The target is the brain-type fatty acid-binding protein from Autobranchia.

Target sequence: MSLVGKWEFVSADNLDQYMESTGVPEALREVARNSKPSMDIVQSGDSWSIKTTVGETVKDTTFKIGEEFESKSLTGQNLKCIVTMEGDKMTEVQTAGDVKVVITREVAGNELVSKMAFGSVVAVVKFAKA

Starting nanobody, numbered sequentially along the chain: QLQLVESGGGLVQPGGSLRLSCEASGFTVSRNIMAWYRQAPGKQRELVAFILRNGRTGYADSVKGRFTISRDNAKNTVYLQMNSLRPEDTAIYYCAKLEPFGPETADLYWGKGTPVTVSS

All structures and effects on binding described here are computed, and none has been measured.

## Mutant 1: P103→V

Binder P103, in CDR3, rests against target L15, M19 and M116. With P103→V, predicted target engagement is comparable to that of the starting design, which remains the incumbent. Valine only grazes M116, while binder W110 gains contact with target K72, possibly offsetting the lost packing.

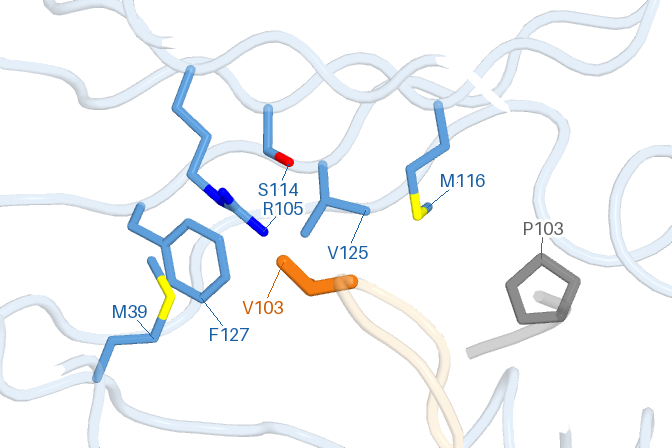
P103→V near target M39, M116 and V125, with the old binder superposed on the new pose (old side chain gray, new side chain orange, target residues blue). Here and below, any dashes link polar atoms that lie close in one sampled model; the text goes by what most predictions agree on, which may be fewer bonds.

## Mutant 2: E104→T

Binder E104, in CDR3, forms a salt bridge with target R105 and touches M116. Next to the incumbent, the E104→T variant is predicted to bind better, and it is carried forward. Threonine packs against target Y18, M19 and T22 and makes a backbone hydrogen bond with L74. Binder L47 gains a backbone bond with target T75, although binder F101 loses some strand contacts. The short, neutral side chain may help CDR3 settle between the target's helix and its L74–T75 loop.

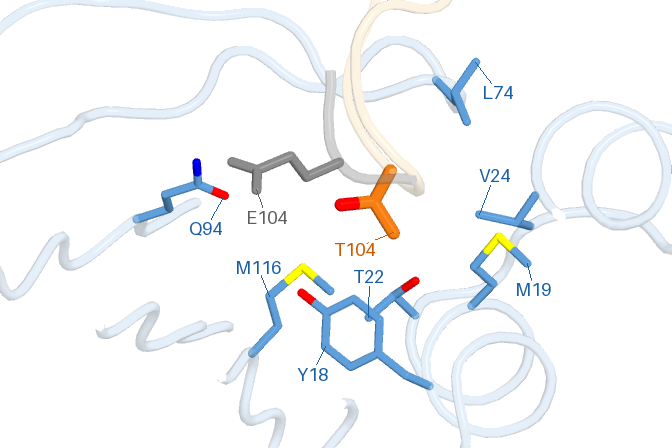
E104→T among target Y18, M19, T22 and L74.

## Mutant 3: L52→V

Binder L52, in CDR2, touches target V31. The side chain is shortened through L52→V, and predicted affinity falls. Valine still reaches V31, but binder L47 loses its packing with target P25 and its backbone bond with T75. The cost thus seems to arise in the seating of the framework.

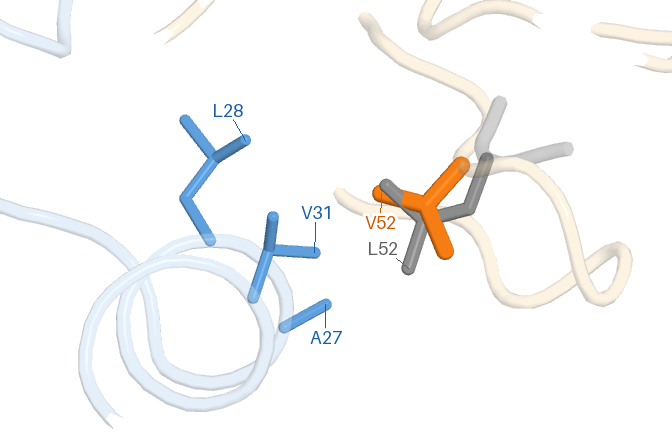
L52→V beside target A27, L28 and V31.

## Mutant 4: R53→S

Binder R53, in CDR2, has no persistent contact with the target. Modelled engagement after R53→S is comparable to the incumbent's, and arginine stays. Serine also finds no partner, suggesting that this position contributes little.

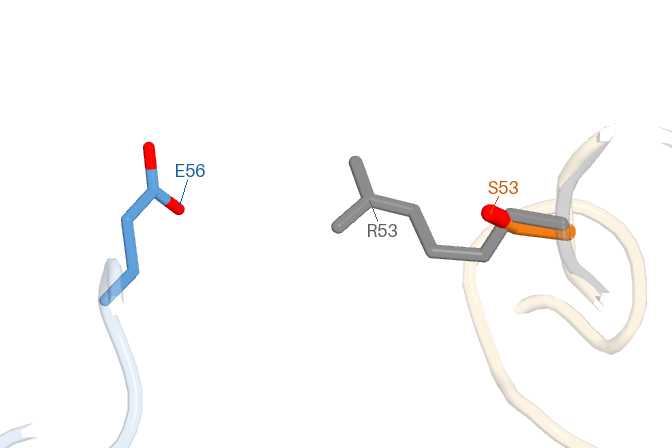
R53→S with target E56.

## Mutant 5: F50→K

Binder F50, in CDR2, covers target P25, A27 and L28. Compared with the incumbent, the F50→K variant is expected to bind far worse. Lysine touches target A27 and V31, hydrogen-bonds to the A27 backbone and forms a salt bridge with E30, while binder L47 loses its contact with target P25 and its bond with T75. The new polar interactions probably cannot repay the cost of placing a charge at a nonpolar patch.

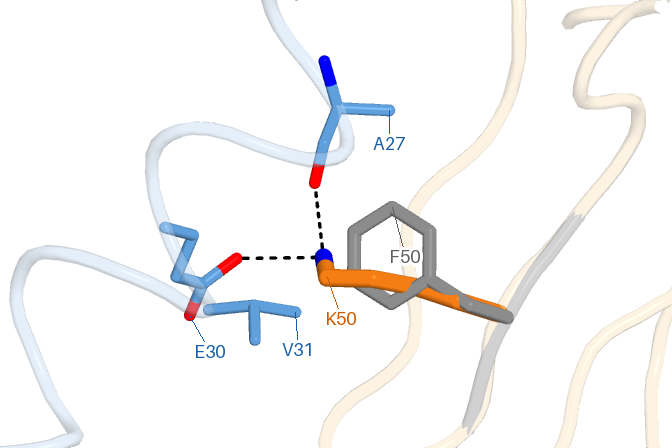
F50→K near target A27, E30 and V31, with the old binder superposed on the new pose.

## Mutant 6: T105→S

Binder T105, in CDR3, lightly brushes target S71 through L74, along with L79 and Q94. A methyl group is removed through T105→S, and computed affinity falls. Serine grazes only K72 through L74, and binder Y37 and L47 lose their hydrogen bonds to the backbone of target L74 and T75. Threonine's branching may help shape CDR3 despite its sparse contacts.

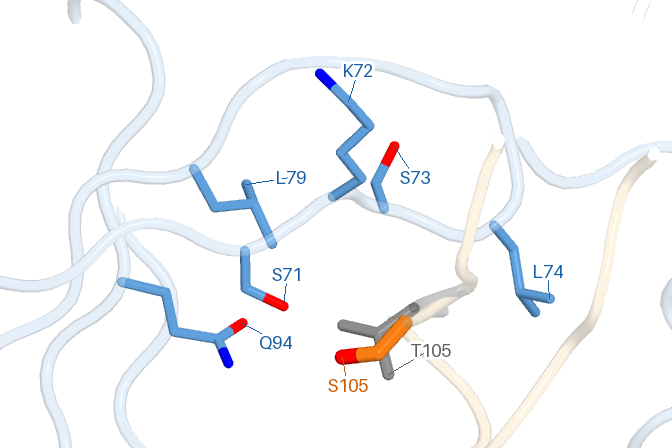
T105→S alongside target S71, K72, S73 and L74.

## Mutant 7: T105→W

The same lightly engaged threonine is exchanged for tryptophan. Predicted engagement with T105→W is reduced relative to the incumbent. The indole reaches target I103, and binder F101 gains target T52, V54 and T57, but binder L47 parts from target P25 and T75. The bulky ring probably shifts the binder at the framework's expense.

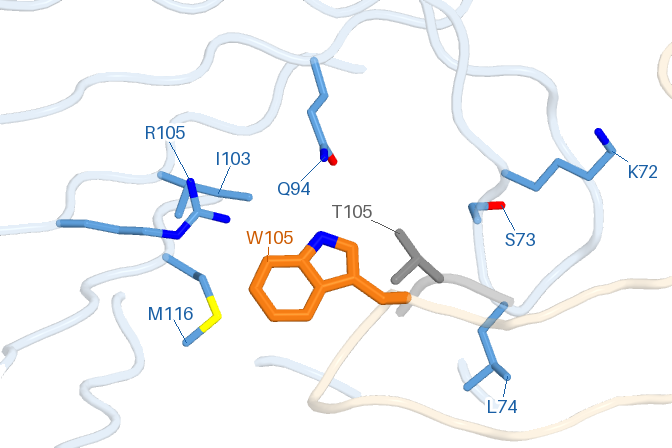
T105→W near target L74, Q94, I103 and R105.

## Mutant 8: F50→V/R56→K

In CDR2, binder F50 covers target P25, A27 and L28, while binder R56 touches A27 and forms salt bridges with target E26 and E30. Next to the incumbent, the F50→V/R56→K variant is predicted to bind better, and both replacements are kept. V50 contacts only L28, K56 has no stable partner in this model, and binder L52 gains A27. Less bulk may let CDR2 fit the target helix more comfortably, but neither replacement can be credited separately.

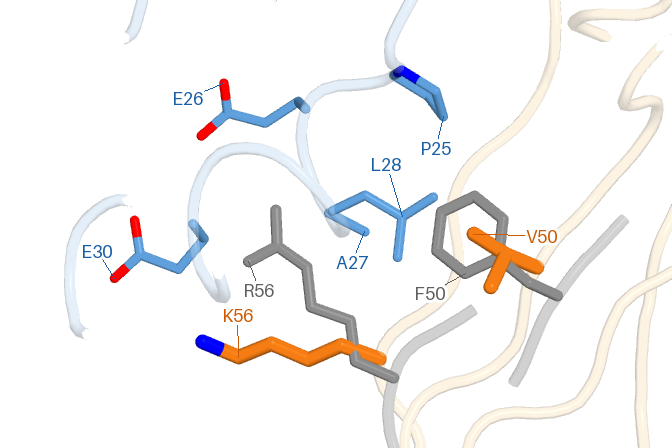
F50→V/R56→K facing target P25, E26, A27, L28 and E30.

## Mutant 9: L52→V

Binder L52 now lies against both A27 and V31 of the target. The binder is again modified through L52→V, and its modelled affinity rises, making this the incumbent. Valine keeps both contacts, and binder I33 gains target L28. The same replacement was unfavorable alongside F50 and R56, so its value appears to depend on how its neighbors seat CDR2 on the helix.

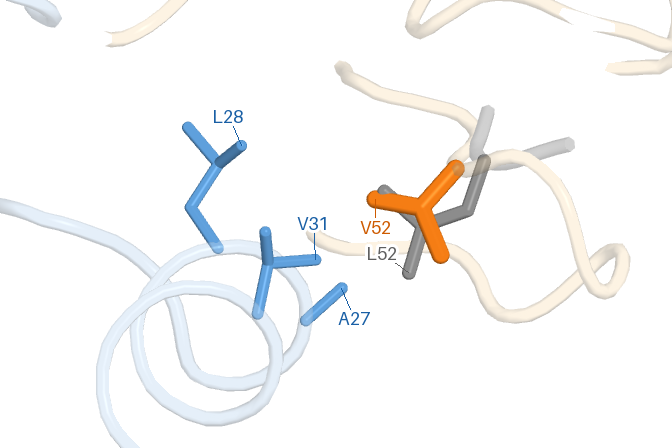
L52→V with target A27, L28 and V31.

## Mutant 10: P103→I

Binder P103 still nestles against target L15, M19 and M116. After P103→I, computed engagement is reduced relative to the incumbent. Isoleucine keeps L15 and reaches target P37 and V125, but binder Y37 and L47 lose their hydrogen bonds to the target's L74–T75 loop. Since valine was tolerated in an earlier background, extra length may matter more than the loss of the proline ring.

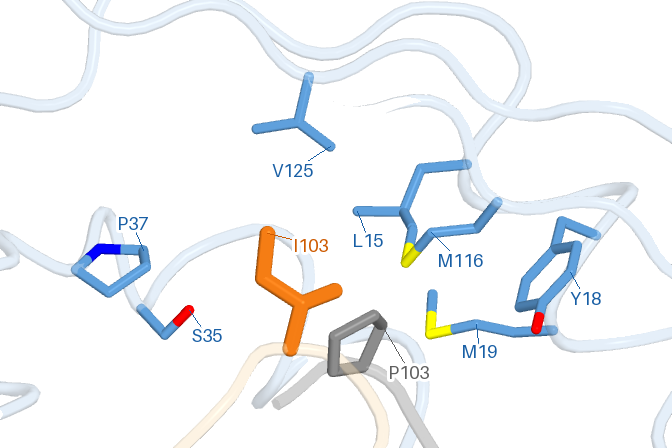
P103→I among target L15, M19, P37, M116 and V125.

## Mutant 11: A106→E

Binder A106, in CDR3, touches target L74 and shares a backbone hydrogen bond with K72. Set against the incumbent, the A106→E variant is predicted to bind worse. Glutamate makes neither interaction and merely skims target K59. Binder P100 gains target V31 and A32, while binder V50 loses target L28. A long, charged side chain probably cannot occupy alanine's place without rearranging the loop.

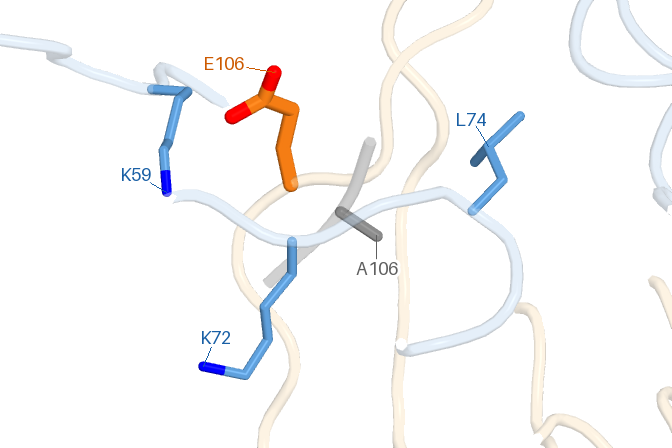
A106→E near target K59, K72 and L74.

## Mutant 12: F101→H/T104→E

In CDR3, binder F101 leans on target K59, while binder T104 contacts target Y18 and T22 and bonds to the L74 backbone. With the loop modified through F101→H/T104→E, expected affinity falls. Histidine retains K59. Glutamate keeps the backbone bond, hydrogen-bonds to Y18 and touches target I103 and M116. Binder L98 and A106 both lose their packing against target L74, a plausible cause, though this mutant alone cannot assign it to either replacement.

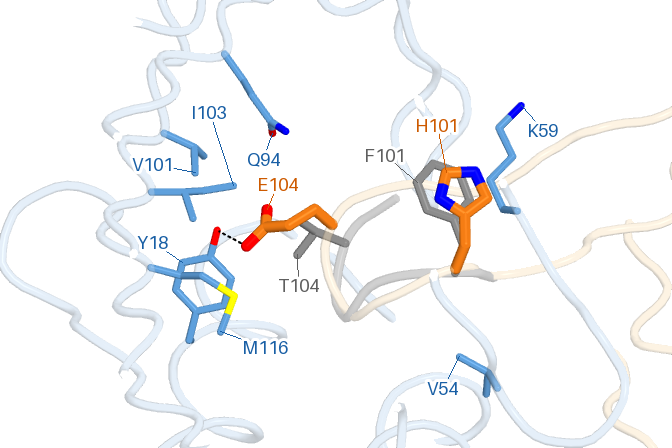
F101→H/T104→E with target Y18, K59, I103 and M116.

## Mutant 13: P100→V

Binder P100, in CDR3, sits against target L74. The predicted effect of P100→V is reduced engagement relative to the incumbent. Valine contacts target V31 and A32 instead. Binder F101 gains strand contacts, but binder L98 and T104 lose their packing and backbone bond, respectively, with target L74. Proline likely holds CDR3 in a shape that wraps this leucine.

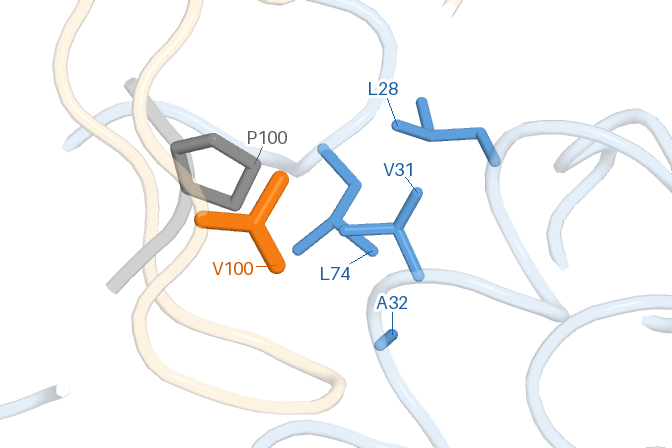
P100→V among target L28, V31, A32 and L74.

## Mutant 14: T105→Q/D107→G

Binder T105 grazes the target around S71 through L74, and binder D107 forms a salt bridge with target K59. Next to the incumbent, the T105→Q/D107→G variant is modelled as binding worse. Glutamine adds a hydrogen bond to S71, glycine makes no lasting contact, and binder L98 loses target L74. The missing charge pair, a more flexible backbone or the larger residue at 105 could each contribute.

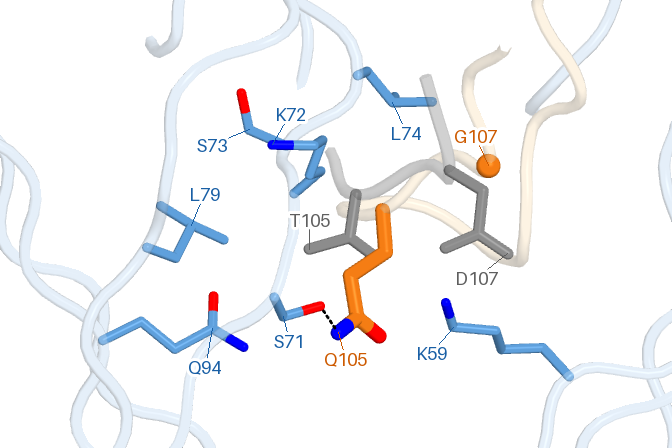
T105→Q/D107→G near target K59, S71, K72 and L74.

## Mutant 15: T104→F

Binder T104 lies against target Y18 and T22, with its backbone bonded to L74. An aromatic ring is introduced through T104→F, and predicted affinity falls sharply. Phenylalanine keeps that bond and contacts target L15, Y18, M116, A123 and V125, yet binder Y37 and L47 lose their hydrogen bonds to the L74–T75 loop. Accommodating the ring apparently unseats the framework, outweighing the added local packing.

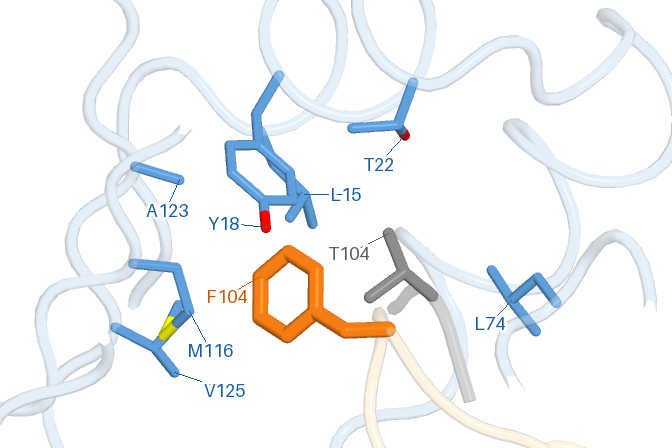
T104→F among target L15, Y18, M116, A123 and V125.

## Mutant 16: T104→E

Binder T104, with the same contacts to target Y18, T22 and L74, reverts to glutamate. Computed engagement with T104→E is comparable to the incumbent's, and threonine stays. Glutamate forms a salt bridge with target R105 and touches I103 and M116, while binder Y37 switches its hydrogen bond from target L74 to T75. Threonine's earlier advantage therefore seems to depend on background. The result also implicates F101→H, alone or in combination, in the decline of mutant 12.

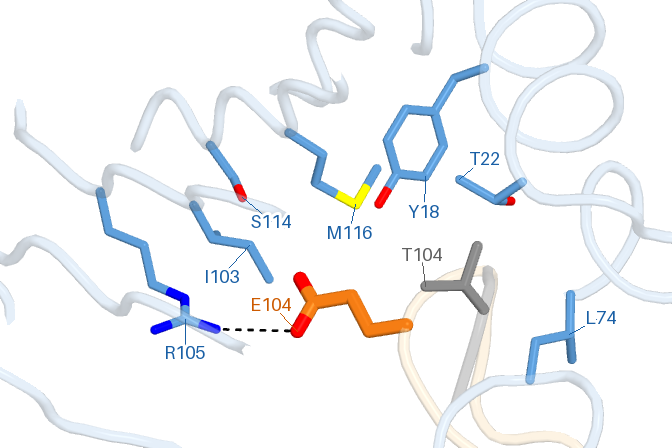
T104→E near target Y18, I103, R105 and M116.

## Mutant 17: I33→L

Binder I33, in CDR1, packs against target L28 and V31. The I33→L variant is predicted to bind about as well as the incumbent, which is retained. Leucine touches both residues only lightly, and binder L98 loses target L74. The position appears to tolerate a modest change in aliphatic shape.

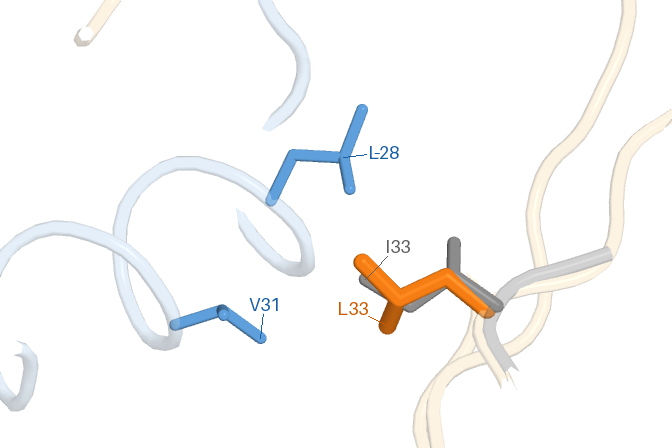
I33→L beside target L28 and V31.

## Mutant 18: T105→D

Binder T105 has only glancing contacts with target S71 through L74, L79 and Q94. A negative charge is added through T105→D, and modelled affinity falls. Aspartate remains loosely engaged, binder L98 loses target L74, and binder T104 loses target T22, although binder F101 gains strand contacts. With serine and tryptophan also unfavorable, threonine's small, branched shape is probably what supports the loop.

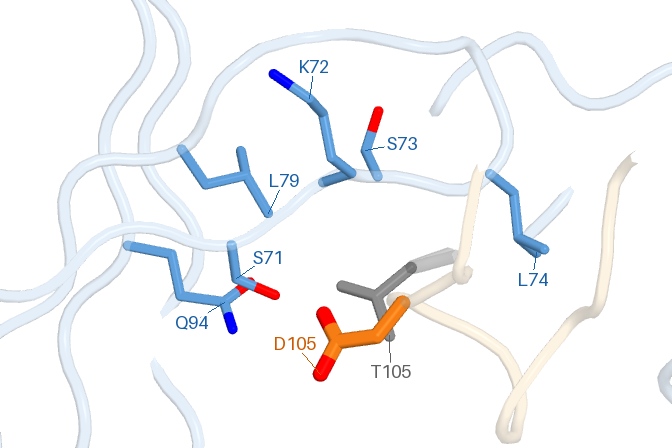
T105→D alongside target S71, K72, L74 and Q94.

## The best design and what the predictions favor

The best design is mutant 9, which carries F50→V/L52→V/R56→K/E104→T. It is predicted to bind far better than the starting nanobody, and its interface is modelled with confidence.

Final sequence: QLQLVESGGGLVQPGGSLRLSCEASGFTVSRNIMAWYRQAPGKQRELVAVIVRNGKTGYADSVKGRFTISRDNAKNTVYLQMNSLRPEDTAIYYCAKLEPFGPTTADLYWGKGTPVTVSS

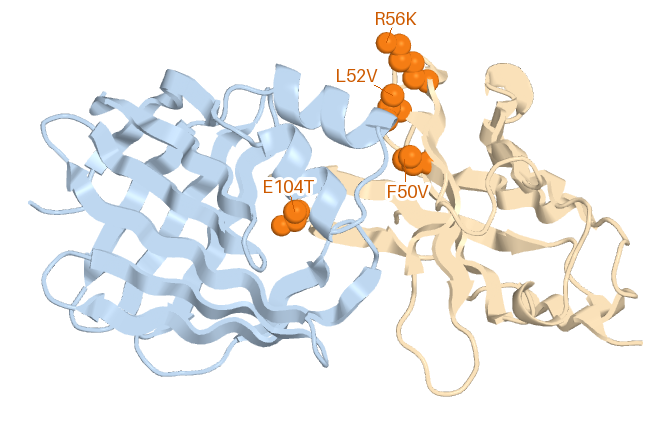
The whole final complex, with the target pale blue, the binder pale orange and the side chains that differ from the start as orange spheres.

The predictions favor a binder that grips the target segment from K72 to N78 with both framework and CDR3. Framework Y37, Q44 and L47 hydrogen-bond to the backbone of target L74, N78 and T75, respectively. Binder L98, P100 and A106 surround target L74, and binder T104 and A106 add backbone bonds. Within CDR3, the preferred residues are proline at 100, phenylalanine at 101, a compact nonpolar residue at 103, threonine at 105 and alanine at 106. Position 104 suits threonine or, in the final background, glutamate. Binder D107 pairs with target K59, although its contribution is not isolated.

Against the helical patch of target A27, L28 and V31, the predictions favor aliphatic side chains: isoleucine or leucine at binder position 33, and valines at 50 and 52. These accompany binder K56, which forms a salt bridge with target E30 in the final model, and valine at 52 helps only once F50→V/R56→K is present.

The predictions disfavor lysine at binder position 50, valine at 100, isoleucine at 103, phenylalanine at 104, glutamate at 106 and every tested alternative to T105. Several of these add local contacts while loosening the hold on target L74 and T75, a trade that lowers predicted affinity.